What a nanobody needs to bind a Streptomyces TcmI family type II polyketide cyclase

The nanobody covers a mixed surface on this cyclase: a helical stretch rich in polar side chains, the loops that follow it, and a neighboring patch of aromatic and aliphatic residues. All structures here are models, and computation rather than measurement decides whether a mutation helps binding, hurts it or leaves it alone.

Target sequence: MQYTLIVARMDPQDTDRVADIWAESDATDLPHLVGVQHRRLFQYQGLYFQLIGSEERIGDRIEEVRGHELFQDVNEKLKPHIGAYDPQTWHSPADAMAKEFYSWNA

Starting nanobody: QVQLVESGGGLVQAGGSLRLSCAASGSTGAISMFGWYRQAPGKERELVAAIETTRGETYYADSVKGRFTISRDNAKNTVYLQMNSLKPEDTAVYYCAAFVFGQPTDYWGQGTQVTVSS

This is the structural model for those sequences.
Amino acid sequence: MQYTLIVARMDPQDTDRVADIWAESDATDLPHLVGVQHRRLFQYQGLYFQLIGSEERIGDRIEEVRGHELFQDVNEKLKPHIGAYDPQTWHSPADAMAKEFYSWNA
Amino acid sequence: QVQLVESGGGLVQAGGSLRLSCAASGSTGAISMFGWYRQAPGKERELVAAIETTRGETYYADSVKGRFTISRDNAKNTVYLQMNSLKPEDTAVYYCAAFVFGQPTDYWGQGTQVTVSS
């Protein structure tokens, strides 16, 4: 199981709408196409966190599906609600990805 | 897929102006931000200017504020960088980039050379 944590900004008032967008997307084939097995969304004081569990690294699969209509659809719907954590320091998608520095399994 | 093609680079005297264009094609509806970046030889790539697609908010590096303007023509799917009062230290390859916030997805153009002679 590979874990990816994406960090961005979201208006706290948009929590229900963003959840609905992801719920609609997760009911399609898109999770299968990307290889996503787990998705959890968190909001804290204007920060958006998406924890993704997958069998393979998500970045490689995203490159394969970036032109797929389902991937474009969910991202178009999210666009009004999700922003960069800090637009002035944003240089690449890696700036949205949290660095894992410890793991432990029971 | 999104493809970005830059144009408008060239040689210009200090104090002169250039206008860079970035034509975007493909599935651009999900793009959250367009940006202009530059890289001089032996230096790291740096943000020059950016524009958010939803609200049109703009961002500039301190070194270019008041001299450079980023703008977007939605109908032509084109992003511009108007560069005025150019200085030799503005010499670099300028890249157009596009980002989808909340996803590990970016797109980059091939770059266009800007050379400012003293």

Numbering is sequential along each chain, with no antibody scheme applied. Mutations are always in the binder, and each mutant is made from and compared with the template, meaning the best design so far.

1. The binder is altered by D106->V, and its predicted grip on the target loosens. In the template, this CDR3 aspartate hydrogen bonds through its backbone to target R66 and rests against target P93. The mutant cannot be placed reliably, so there are no new contacts to inspect. A branched, hydrophobic side chain may not suit this spot. The template stays.

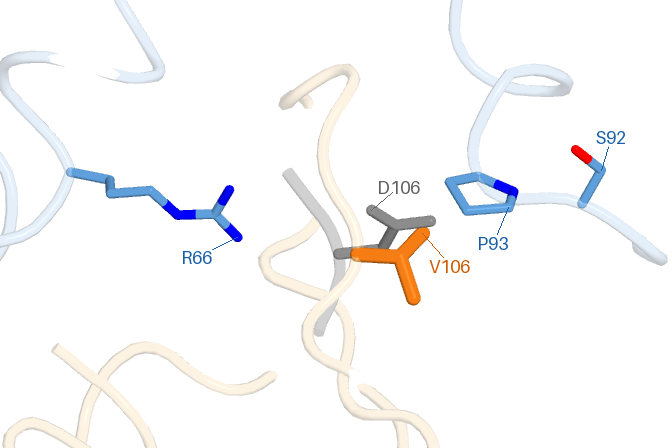
D106->V near target R66, S92 and P93, with the old side chain gray, the new one orange and target residues blue. Here and below, any dashes link polar atoms that lie close in one sampled model; the description keeps to bonds found in a majority of the models.

2. What G102->S does to predicted binding is improve it greatly. The CDR3 glycine only grazes target I6, Q50 and I82, whereas serine hydrogen bonds to target N75 and fits against L78 and I82. Further along the loop, binder P104 gains contact with target W90, and binder Y107 gains hydrogen bonds to target Q72 and the R66 backbone. Serine probably fills a small gap and, being less flexible than glycine, steadies the loop. This mutant becomes the template.

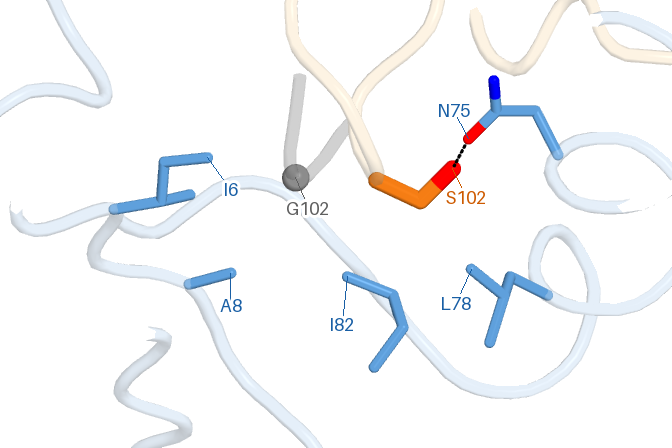
G102->S among target I6, A8, N75, L78 and I82.

3. In the computational screen, E52->I, F101->L and Y107->Q together are predicted to weaken binding severely. CDR2 position 52 loses a faint touch on target P87, while leucine at 101 keeps the phenylalanine's contacts with target G83, A84 and W90. Glutamine at 107 gives up the tyrosine's hydrogen bonds and hardly reaches target R66. That is the most visible loss, but the three mutations cannot be separated, and none is kept.

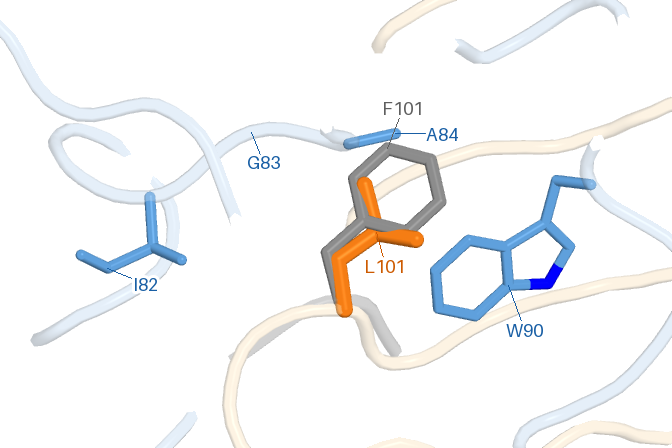
F101->L beside target I82, G83, A84 and W90.

4. The I31->V mutant is predicted to bind about as tightly as the template. Either CDR1 residue only brushes target K79, so the missing methyl group probably has little to do at the interface. I31 stays.

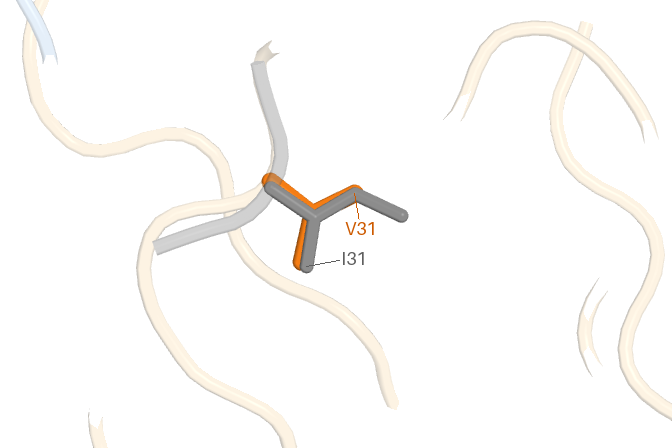
I31->V, with no target residue near enough to draw.

5. The binder takes G29->N, S32->N and D106->S, and its modelled grip tightens. In CDR1, N29 keeps the backbone hydrogen bond to target K79 and adds contact with E76, while N32 remains peripheral. S106 preserves the contacts with target R66 and P93 and removes a negative charge that sat close to target E63. Added contact and relieved repulsion are both plausible causes, but neither is tested alone. All three mutations enter the template.

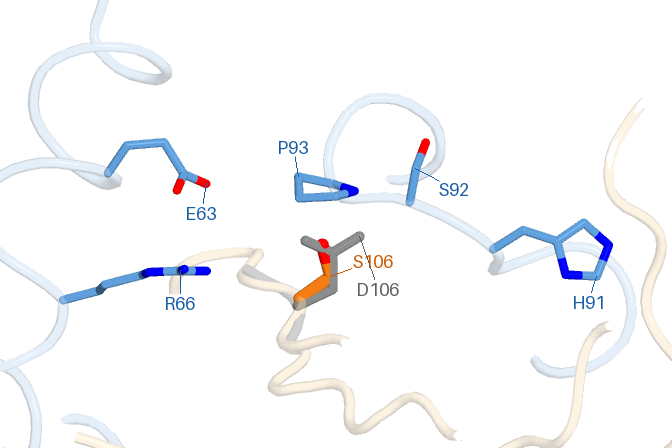
D106->S near target E63, R66, H91, S92 and P93.

6. The effect of S102->G, Q103->K and S106->L on predicted binding is to reduce it sharply. The template uses S102 against target N75, L78 and I82, Q103 against W22, F71 and N75, and S106 against R66 and P93. The mutant has no dependable binding mode. Undoing the helpful serine at 102 probably contributes, though the other two mutations may as well. The template is unchanged.

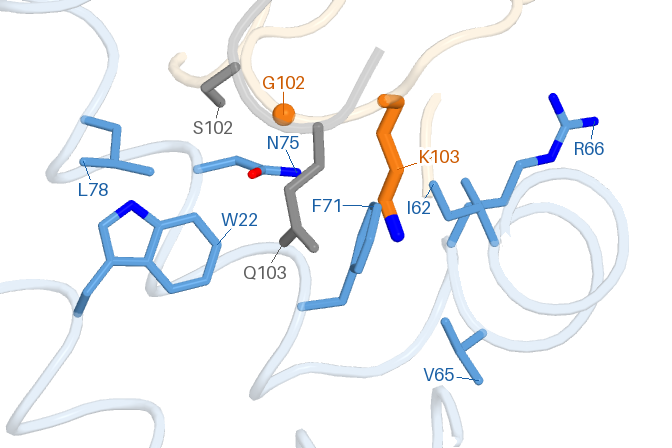
S102->G and Q103->K laid onto the earlier design's pose, near target W22, R66, F71, N75 and L78.

7. The calculations predict that T105->G weakens binding substantially. This CDR3 threonine lies against target R66, and glycine leaves only glancing contact there. Neighboring binder S106 also loses its hold on target R66 and P93, and new hydrogen bonds elsewhere do not compensate. Threonine likely provides both packing and loop stiffness, and it is retained.

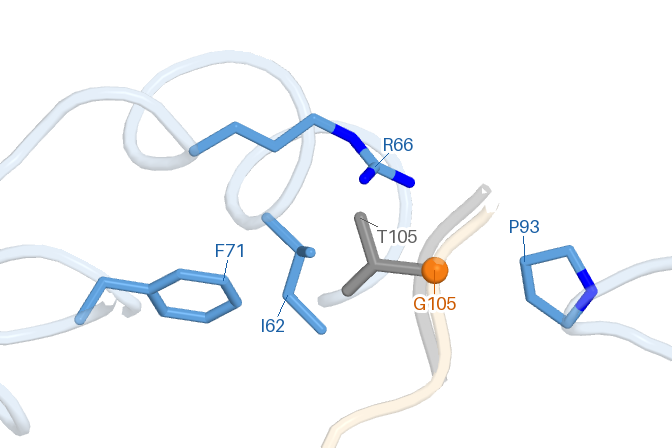
T105->G near target I62, R66, F71 and P93.

8. The complex with N32->D is computed to be about as tight as the template's. Asparagine and aspartate both skim target K79 and I82. An acid near a lysine might look attractive, but no salt bridge appears, so N32 stays.

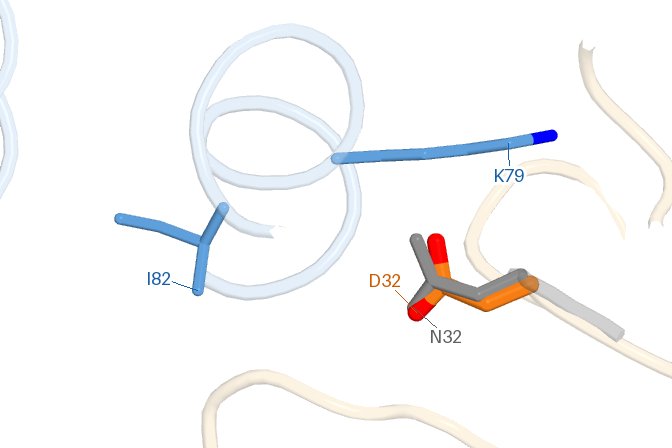
N32->D beside target K79 and I82.

9. Y59->R is put into the binder, and the expected grip loosens. The CDR2 tyrosine lies across target P87 and Q88. Arginine keeps those contacts and even hydrogen bonds to their backbone, but binder Y37 loses its hydrogen bond to target H91 and binder E52 leaves target P87. A flat ring may suit this proline-containing surface better than a flexible, charged chain. Y59 is kept.

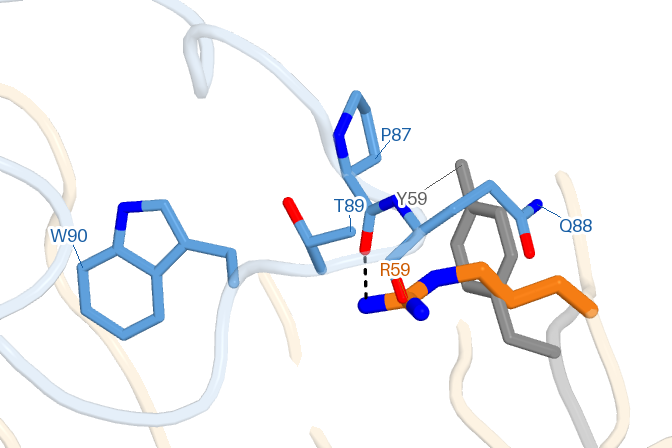
Y59->R against target P87, Q88, T89 and W90.

10. What Y107->F does to predicted binding is essentially nothing. The hydrogen bond to the target R66 backbone goes, but the ring still lies against that arginine. This suggests the hydroxyl is dispensable when the ring remains. The template keeps tyrosine.

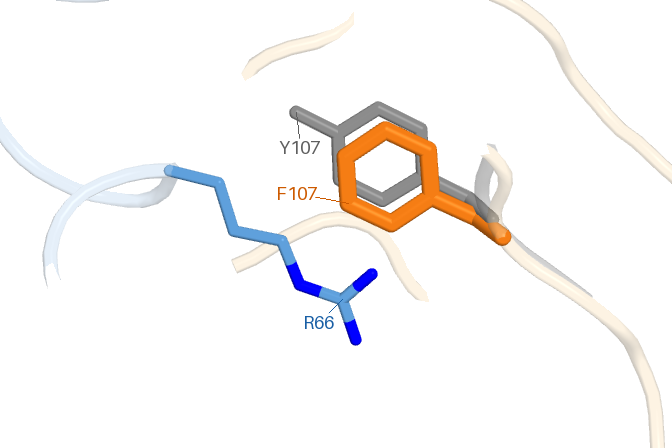
Y107->F beside target R66.

11. In the screen, N32->L, F101->Y and P104->I are predicted to weaken binding drastically. N32 is marginal in the template, but F101 covers target G83, A84 and W90, and P104 nestles among target I6, W90, P93, A96 and M97. No credible complex emerges for the mutant. Disturbing these close-fitting CDR3 residues is the likely problem, though blame cannot be assigned individually. Nothing carries forward.

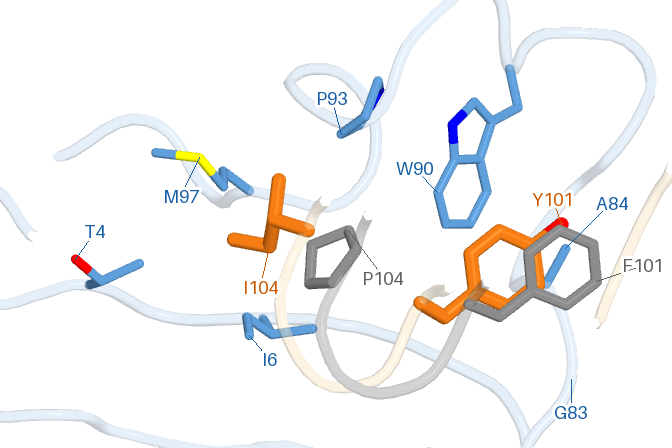
P104->I and F101->Y near target I6, G83, A84, W90, P93 and M97.

12. The F101->V mutant is predicted to bind less tightly than the template. Valine still meets target G83 and A84 but no longer reaches W90. Binder M33 and Y37 pick up contacts with that tryptophan, apparently without replacing what the larger ring supplies. F101 stays.

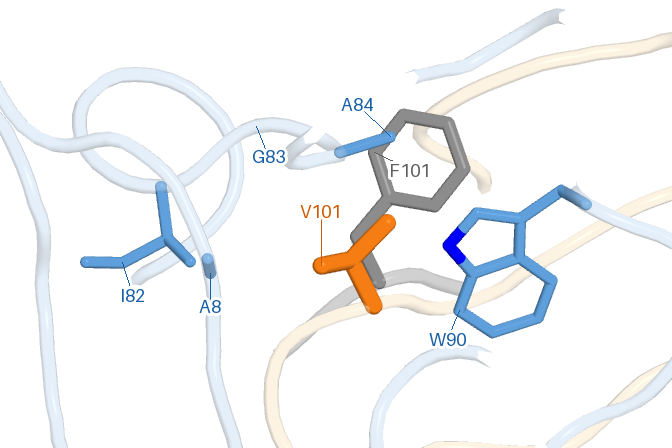
F101->V beside target A8, I82, G83, A84 and W90.

13. The binder is changed by S102->R, T105->P and Y107->W, and its predicted grip becomes far looser. The original residues engage target N75, L78 and I82 from position 102, and target R66 from 105 and 107. The mutant finds no convincing placement. Arginine may overfill the serine's niche and proline may distort the loop, but both are guesses. The template stands.

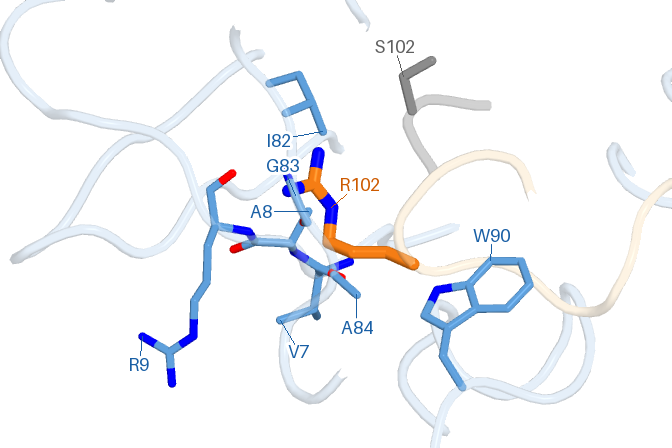
S102->R laid onto the earlier design's pose, near target A8, R9, I82, G83 and W90.

14. What I31->W, N32->Q and T54->Y do to computed binding is reduce it. Y54 in CDR2, where threonine only skims target K79, spreads over target P80 through G83 and hydrogen bonds to the D11 backbone. Q32 settles against target K79, but W31 loses the backbone hydrogen bond to it, and binder Y37 and L47 lose interactions with target H91. The added contacts do not yield a better design, and the set is dropped.

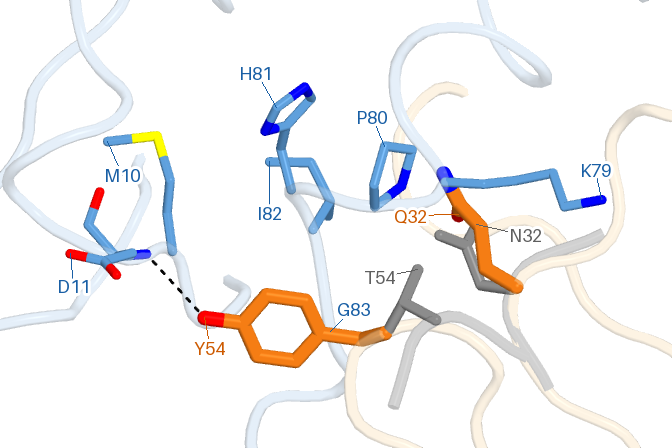
T54->Y and N32->Q, with the old binder laid onto the new pose, near target D11, K79, P80, H81, I82 and G83.

15. The screen predicts that A30->Y strengthens binding. This CDR1 alanine touches target N75 and E76, and tyrosine extends that contact along the helix to F71 and Q72. Binder Q1 gains a hydrogen bond to target R66, although binder I31 loses its backbone bond to target K79. The broad ring probably helps by covering more of the helix face. This is the new template.

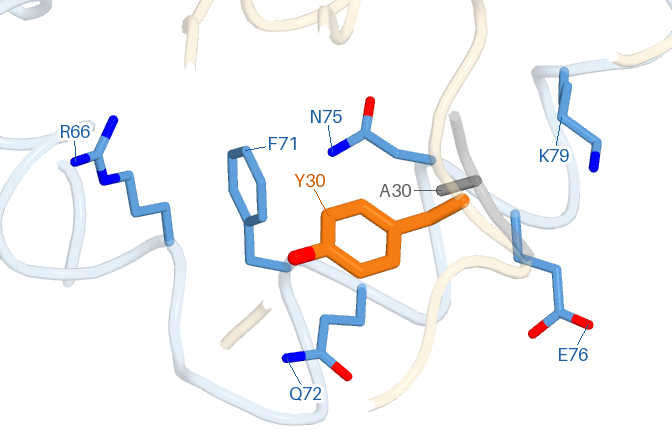
A30->Y near target R66, F71, Q72, N75, E76 and K79.

16. The complex with Y30->S is modelled as less tight than the template's. Serine hydrogen bonds to target Q72 and still touches N75 and E76, but cannot reach F71. With alanine also trailing tyrosine, coverage seems to matter more here than an extra hydrogen bond. Y30 remains.

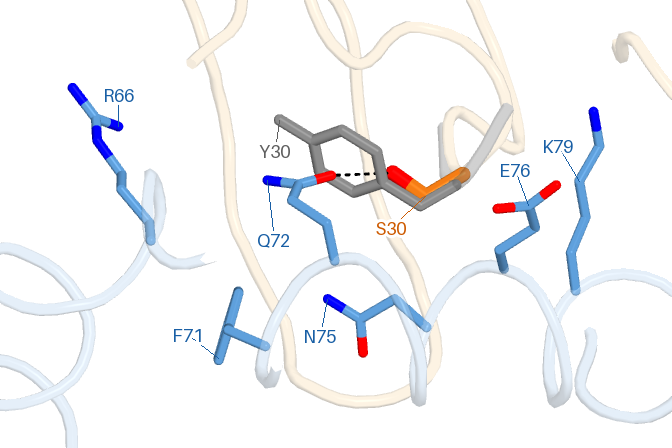
Y30->S near target R66, F71, Q72, N75, E76 and K79.

17. The binder receives E52->T, and its predicted grip stays much as it was. Glutamate only grazes target P87, and threonine makes no lasting contact, so this position seems to contribute little. E52 is retained.

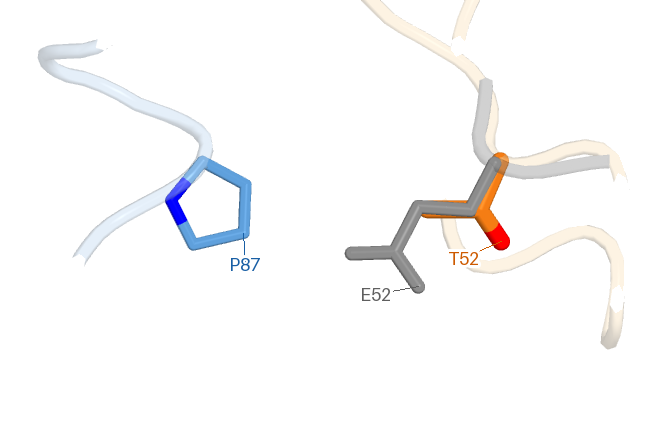
E52->T near target P87.

18. The effect of Q103->K on predicted binding is a steep reduction. Lysine lies against target W22 and F71 just as glutamine does, but it brings a positive charge close to target R39. Repulsion, along with the cost of holding a charge among hydrophobic residues, is the likely explanation. It may also account for part of the loss in mutant 6. Q103 stays.

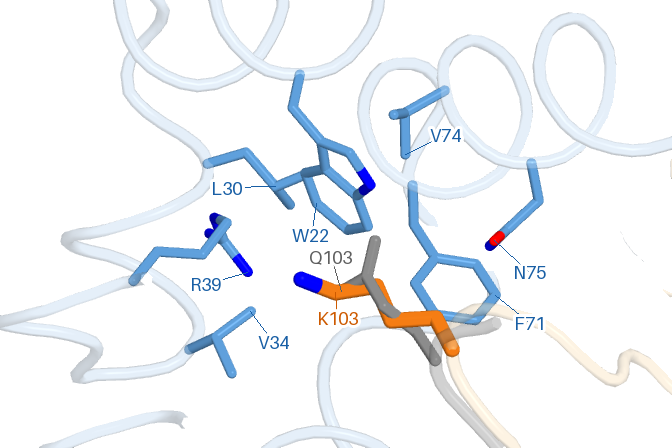
Q103->K among target W22, L30, V34, R39, F71, V74 and N75.

19. Computationally, I31->R is predicted to weaken binding heavily. Both residues make only slight contact with target K79, so the direct contacts do not explain the drop. Binder Y30 loses target F71 and binder Q1 loses target R66, which may mean that CDR1 has shifted. The template keeps I31.

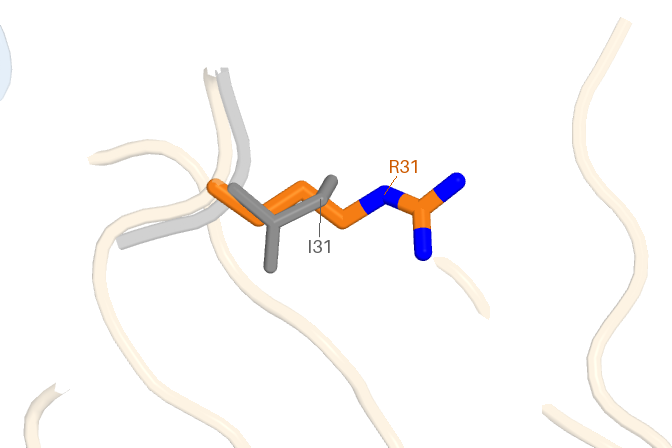
I31->R, with no target residue within drawing range.

The best design overall is mutant 15, which carries G29->N, A30->Y, S32->N, G102->S and D106->S. Its interface is modelled with confidence, and it is predicted to bind far better than the starting nanobody.

Final sequence: QVQLVESGGGLVQAGGSLRLSCAASGSTNYINMFGWYRQAPGKERELVAAIETTRGETYYADSVKGRFTISRDNAKNTVYLQMNSLKPEDTAVYYCAAFVFSQPTSYWGQGTQVTVSS

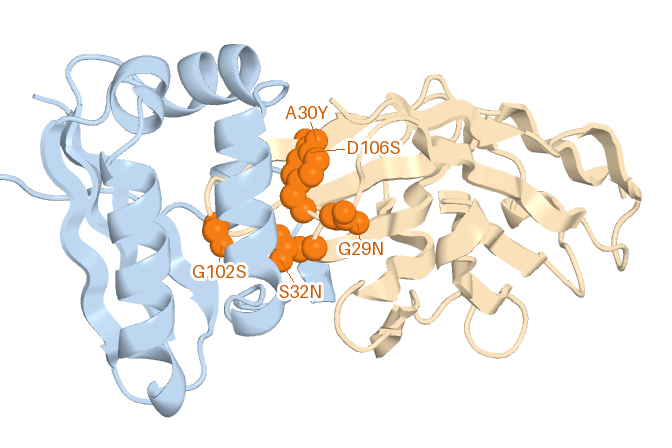
The whole final complex, with the target pale blue, the binder pale orange and side chains that differ from the start as orange spheres.

For this target, the predictions favor an interface carried by a closely fitted CDR3. They favor a large hydrophobic residue at binder position 101 to reach target W90, and a small serine at 102, which in the final model touches target I82 and bonds through its backbone to Q50. Position 103 does best uncharged, against target W22 and F71. Binder P104 sits in the hydrophobic patch around target I6 and M97, though it was never varied alone. Around target R66, the preferred arrangement is threonine at 105, a small neutral polar residue at 106 and a tyrosine or phenylalanine ring at 107.

Outside CDR3, the models favor tyrosine at 30 along the target's F71 to E76 helix face and at 59 over target P87 and Q88, while framework Y37 and L47 support the target's Q88 to H91 stretch. Binder positions 31, 32 and 52 tolerate modest changes. The things to avoid, by these predictions, are positive charges at 31, 59 and 103, glycine at 102 or 105, valine at 101 or 106, and trading a well-placed ring for extra hydrogen bonds.